# Fitting a nanobody to magnesium-protoporphyrin O-methyltransferase

The nanobody studied here covers a patch of bacterial magnesium-protoporphyrin O-methyltransferase where exposed strands meet a loop rich in charged and aromatic residues. Its CDR2 and CDR3 loops make the contacts. Every structure and every effect on binding described here is computed rather than measured.

Target sequence: MSKSQTFWDKASSNYDRTEERFEYIHSKSRENAKKYLNADAVVLDYGCGTGTTTCEFASLVKEIHALDTSSKMIELAKQKASVNASGNAHFVQTDIFDDRYERESFDVILAFNMLHTVENVREVMQRIHDLLKPEGKLISVTPCLKEKMSFWVNLQIQLVRLLTRTGVIPVAIRRLVSSELDDLMAKANFQTIEAEKIFKGASSYFVVANKR

Starting nanobody: QVQLQESGGGLVQAGGSLRLSCAASGRTFSTNAMGWYRQAPGKEREFVATISPSGYAKYADSVKGRFTISRDNAKNTVYLQMNSLKPEDTAVYYCAAGGEDYSYVSRRGMKYMAYWGQGTQVTVSS

Numbering runs sequentially along each chain, without an antibody scheme. The target's strands present Val42, Glu63, His65 and His90, while the loop contributes residues from Asp98 to Phe106. Each step makes one change to the best design so far, and only improvements are carried forward.

## Step 1: K58R

Problem. Binder Lys58, in CDR2, forms a salt bridge with target Glu102 and a hydrogen bond with target Ser105. Is K58R predicted to hold on as well?

Solution. No, it holds on less well in the model, with no reliable pose. The charge is conserved, so arginine's longer, broader shape may be the obstacle.

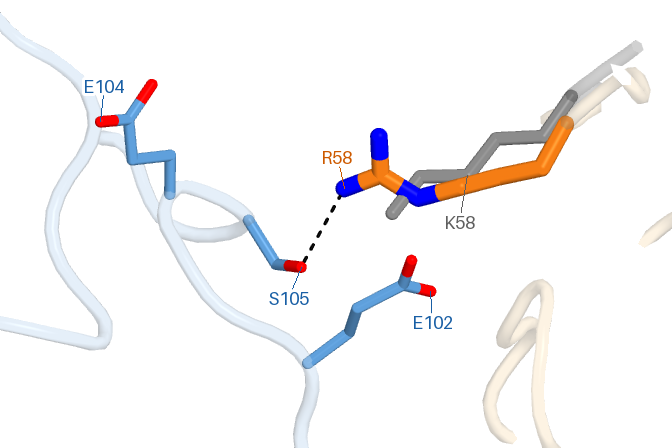
K58R, with the old side chain gray, the new one orange, and target Glu102, Glu104 and Ser105 blue. In every panel, a dashed line is a polar contact in that particular model; a bond that most other predictions lack is treated as absent in the text.

## Step 2: S103Q

Problem. Binder Ser103, in CDR3, rests against target His90. Would S103Q be preferred over the starting design?

Solution. No, the starting design is predicted to bind better. The variant's placement is uncertain, perhaps because glutamine needs more room than this spot offers.

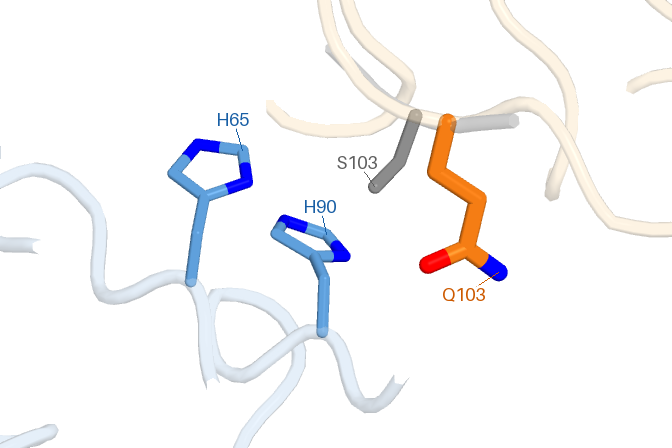
S103Q beside target His65 and His90.

## Step 3: Y56W

Problem. Binder Tyr56, in CDR2, lies against target Val42. Does Y56W weaken or strengthen the modelled grip?

Solution. The modelled grip strengthens, and the change is kept. Trp56 retains the Val42 contact and also reaches target Glu63, suggesting that its larger ring covers more of the strand surface.

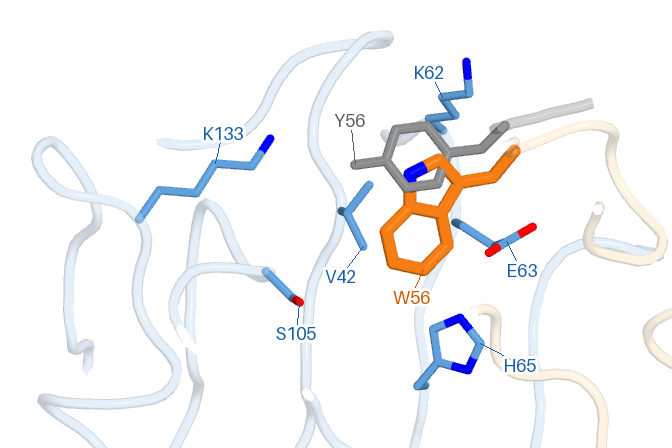
Y56W near target Val42, Glu63, His65 and Ser105.

## Step 4: Y104H

Problem. Binder Tyr104, in CDR3, nestles among target His65, Arg100, Tyr101 and Phe106 and hydrogen-bonds to Ser105. Is predicted binding lost with Y104H?

Solution. Yes, predicted binding declines sharply, leaving no dependable pose. Histidine is smaller and more polar, and probably fills this largely aromatic pocket poorly.

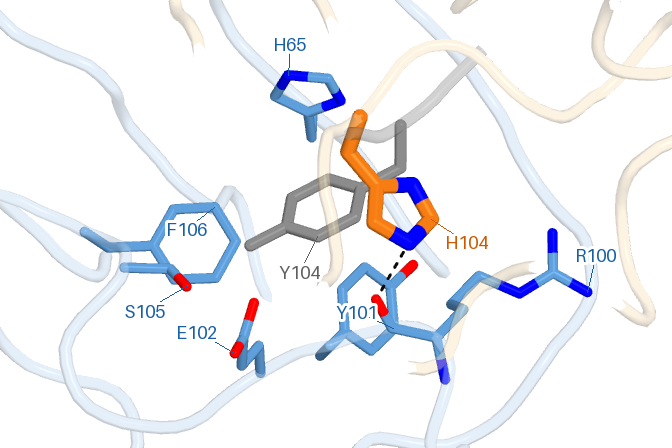
Y104H among target His65, Arg100, Tyr101 and Phe106.

## Step 5: W56R

Problem. Binder Trp56 now covers target Val42 and Glu63. Is there any binding penalty from W56R?

Solution. Yes, a large predicted penalty, and the nanobody cannot be placed with confidence. Arginine could in principle pair with Glu63, but that apparently cannot replace an aromatic face over Val42.

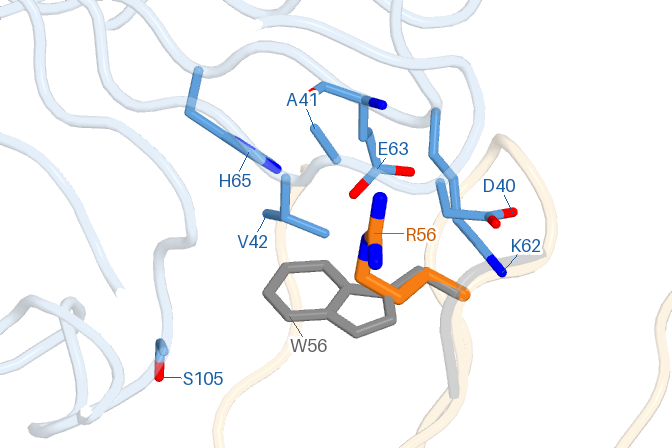
W56R laid onto the earlier design's pose, near target Asp40, Val42 and Glu63.

## Step 6: W56E

Problem. W56E trades the same binder ring, over target Val42 and Glu63, for an acid. Does this variant hold on as well as the best design so far?

Solution. No, its predicted hold is far weaker and its pose unresolved. Glu63 may repel it, but since both charges fare badly, losing the ring is the likelier shared cause.

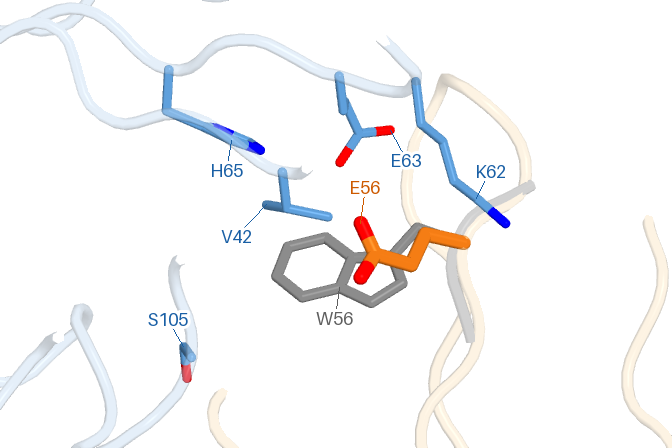
W56E laid onto the earlier design's pose, near target Val42, Lys62 and Glu63.

## Step 7: Y112W

Problem. Binder Tyr112, in CDR3, hydrogen-bonds to target Asp98, Asp99 and the backbone of Arg100, and also leans on Arg100. Would Y112W be preferred?

Solution. No, the tyrosine version is predicted to bind far better, and the variant has no trustworthy pose. Tryptophan is bulkier and lacks the hydroxyl, so it probably cannot reproduce this polar network.

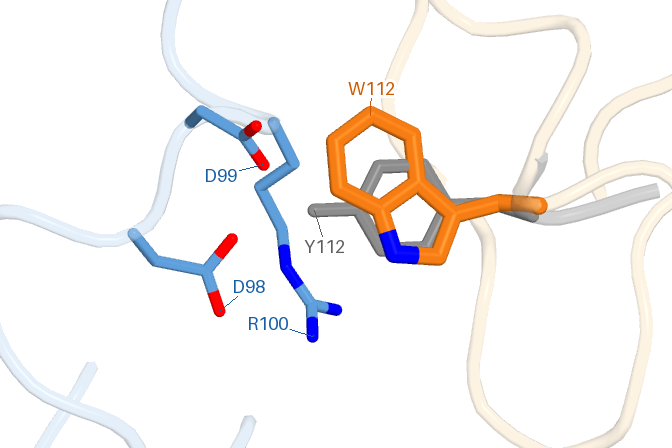
Y112W beside target Asp98, Asp99 and Arg100.

## Step 8: S54T

Problem. Binder Ser54, in CDR2, sits against target Glu63 and hydrogen-bonds to it. Does S54T loosen or tighten the grip?

Solution. The computed grip loosens greatly, and no clear pose emerges. Threonine keeps a hydroxyl, but its extra methyl may crowd the site or turn that hydroxyl away.

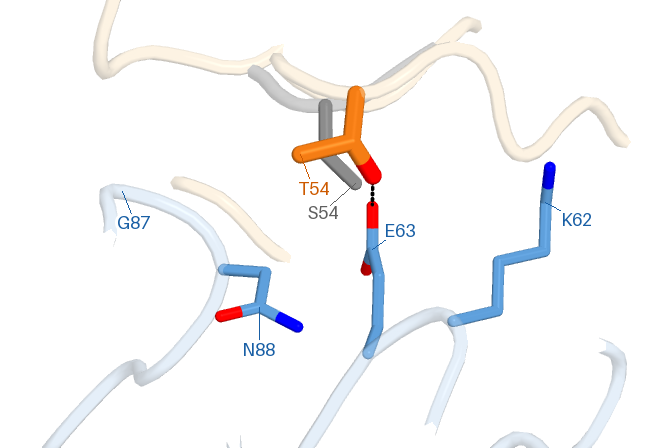
S54T near target Lys62, Glu63, Gly87 and Asn88.

## Step 9: S54N

Problem. S54N puts an amide where the binder's serine meets target Glu63. Is binding lost?

Solution. Yes, predicted binding falls steeply, with the placement left in doubt. Asparagine and threonine can both donate hydrogen bonds, so serine's small size seems to matter.

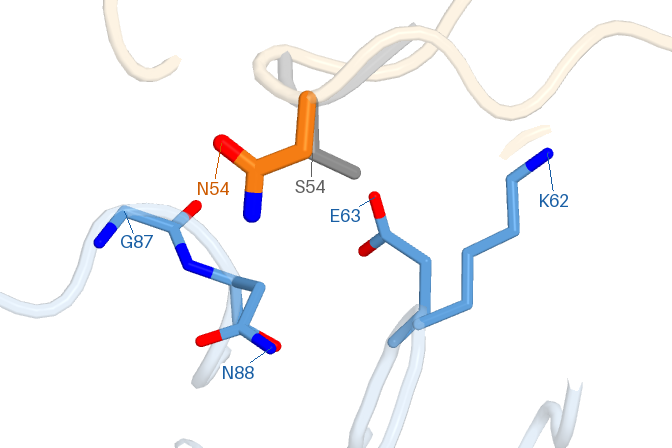
S54N near target Lys62, Glu63, Gly87 and Asn88.

## Step 10: S106Y

Problem. In the best design so far, binder Ser106 of CDR3 only grazes target Arg100 and Glu102. Does S106Y carry a penalty?

Solution. Yes, the predicted penalty is heavy, and no convincing pose remains. Light contact need not mean spare room: a ring here may collide with the target or distort CDR3.

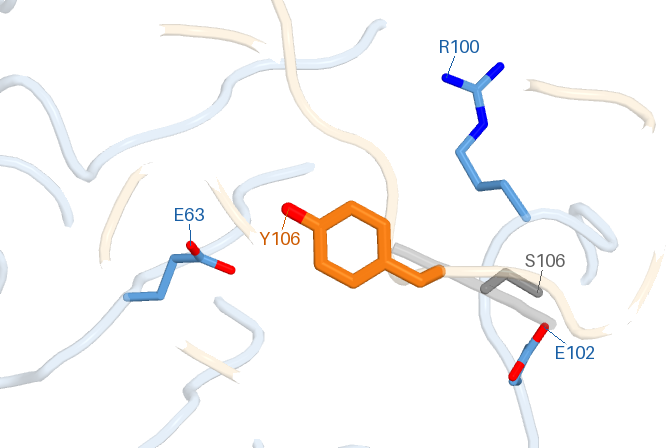
S106Y with target Glu63, Arg100 and Glu102.

## Step 11: S52Y

Problem. Binder Ser52, in CDR2, hydrogen-bonds to target Glu63. Does S52Y hold on as well as before?

Solution. No, it is expected to hold on far less well, and its pose is unreliable. Tyrosine carries its hydroxyl much farther from the backbone, probably overshooting Glu63.

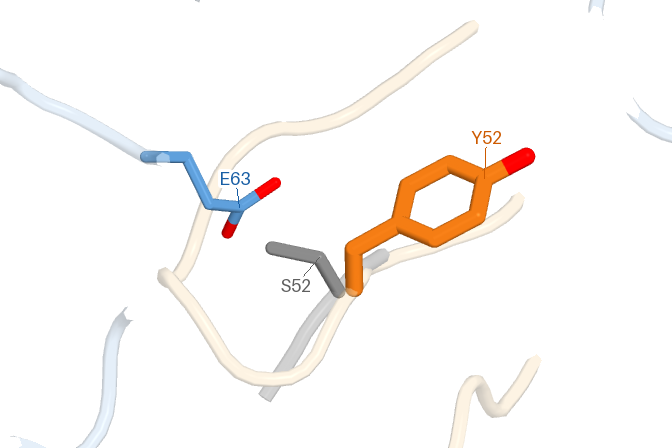
S52Y laid onto the earlier design's pose, beside target Glu63.

## Step 12: Y104F

Problem. Binder Tyr104 contacts target His65, Arg100, Tyr101 and Phe106, with a hydrogen bond to Ser105. Would Y104F be preferred over the best design so far?

Solution. Yes, it is predicted to bind better and joins Y56W. Phe104 keeps the ring contacts while giving up the hydrogen bond. Taken with Y104H, this suggests that the pocket values a nonpolar ring, and that the hydroxyl may not repay the cost of leaving water.

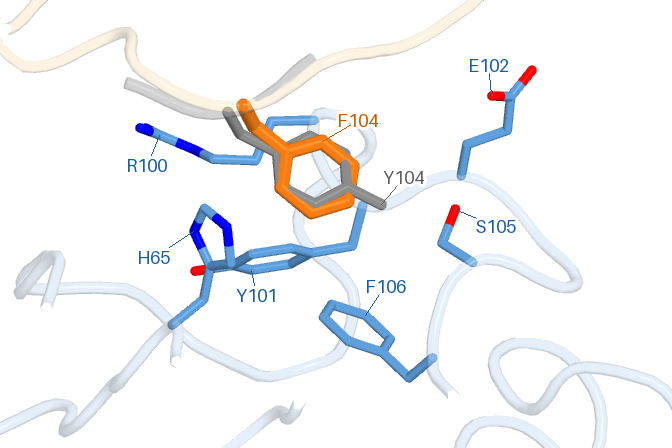
Y104F among target His65, Arg100, Tyr101, Ser105 and Phe106.

## Step 13: R107Y

Problem. Binder Arg107, in CDR3, lies along target Glu102, making a salt bridge and a backbone hydrogen bond to it. Does R107Y weaken or strengthen the grip?

Solution. It weakens the predicted grip. Tyr107 keeps the packing and backbone bond but loses the salt bridge, a plausible cause. Elsewhere, binder Arg108 gains a backbone hydrogen bond to target Glu102, while binder Asp101 loses one to target Arg100.

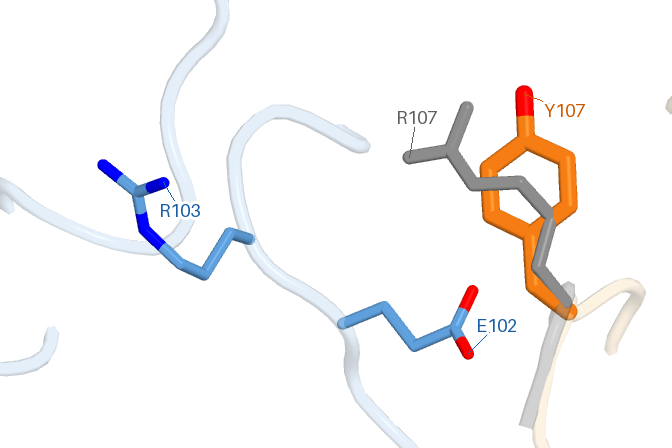
R107Y beside target Glu102 and Arg103.

## Step 14: R107F

Problem. R107F replaces the same binder arginine, paired with target Glu102, with a nonpolar ring. Is binding lost?

Solution. Yes, computed binding drops severely, without a credible pose. Both aromatic replacements remove the positive charge, and phenylalanine may fare worse because it offers nothing polar beside the acid.

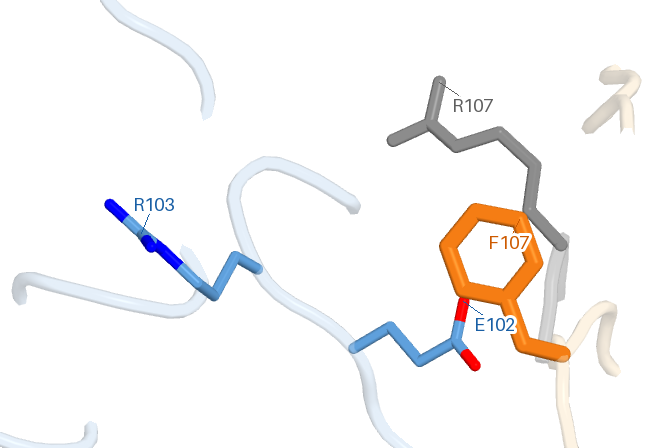
R107F beside target Glu102 and Arg103.

## Step 15: V105P

Problem. Binder Val105, in CDR3, makes only glancing contact with target Glu102. Is there any penalty from V105P?

Solution. None; the prediction is a bonus, and the change joins Y56W/Y104F. Pro105 merely brushes target Glu63 and Glu102, but other contacts shift. Binder Asp101 now meets target Val92 and loses its backbone hydrogen bond to target Arg100. Binder Ser106 moves its packing from Glu102 to Arg100 and hydrogen-bonds to the Arg100 backbone, which binder Tyr112 releases. Proline restricts backbone motion, so it may help by shaping CDR3.

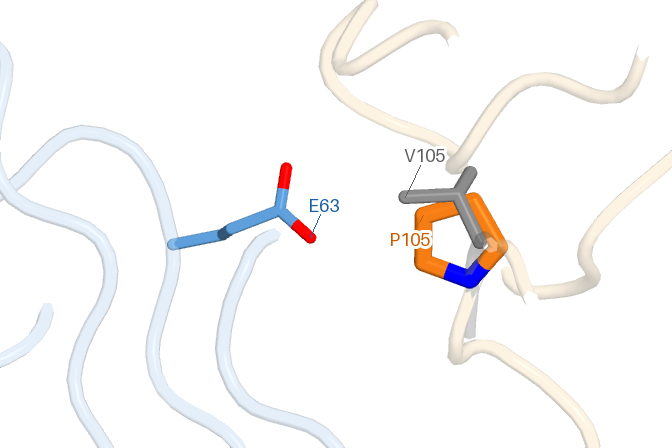
V105P near target Glu63.

## Step 16: P53A

Problem. Binder Pro53, in CDR2, presses against target His90. Does P53A hold on as well as before?

Solution. Yes, about as well in the prediction, so proline stays. Ala53 scarcely reaches His90, and binder Asp101 loses touch with target Val92, suggesting that neither contact is decisive.

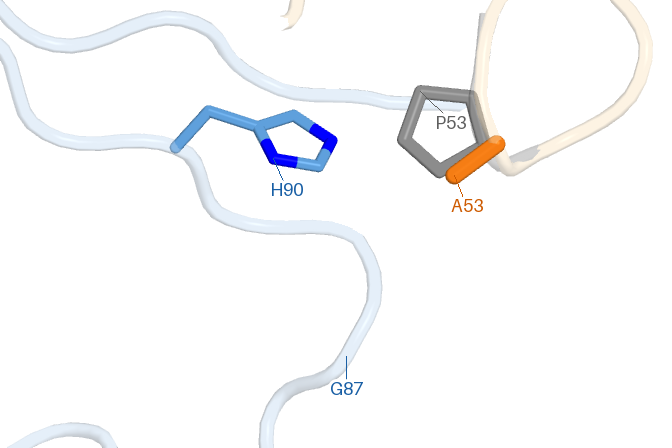
P53A near target Gly87 and His90.

## What this target wants from a binder

The best design overall is Y56W/Y104F/V105P, predicted to bind far better than the start, with a confidently modelled interface.

Final nanobody: QVQLQESGGGLVQAGGSLRLSCAASGRTFSTNAMGWYRQAPGKEREFVATISPSGWAKYADSVKGRFTISRDNAKNTVYLQMNSLKPEDTAVYYCAAGGEDYSFPSRRGMKYMAYWGQGTQVTVSS

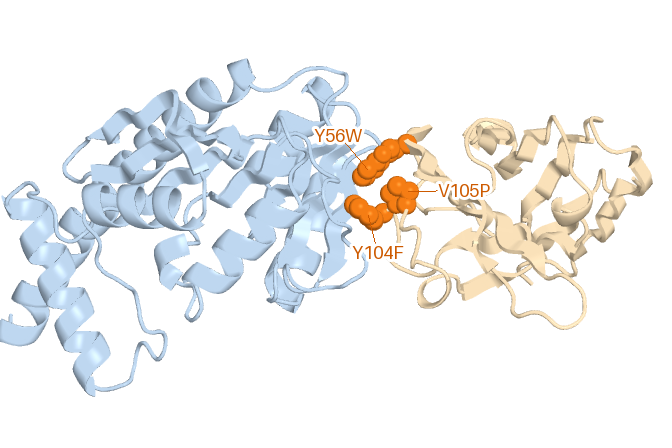
The final complex, with the target pale blue, the binder pale orange and the side chains that differ from the start as orange spheres.

The predictions favor aromatic anchors matched to their surroundings: tryptophan at binder position 56, over target Val42 and Glu63, and phenylalanine at 104, among target His65, Arg100, Tyr101 and Phe106. They also favor proline at binder position 105, probably for loop shape.

Around these anchors, they favor keeping the polar contacts. Binder Ser52 and Ser54 hydrogen-bond to target Glu63, binder Lys58 and Arg107 engage target Glu102, and binder Tyr112 bonds to target Asp98 and Asp99. The modelled salt bridges from binder Asp101 to target Lys78 and binder Lys111 to target Asp99 remain untested.

On the binder, the predictions argue against enlarging the serines at 52, 54, 103 and 106, and against charge at 56, arginine at 58, histidine at 104, aromatic rings at 107 and tryptophan at 112. Position 53 accepts proline or alanine about equally.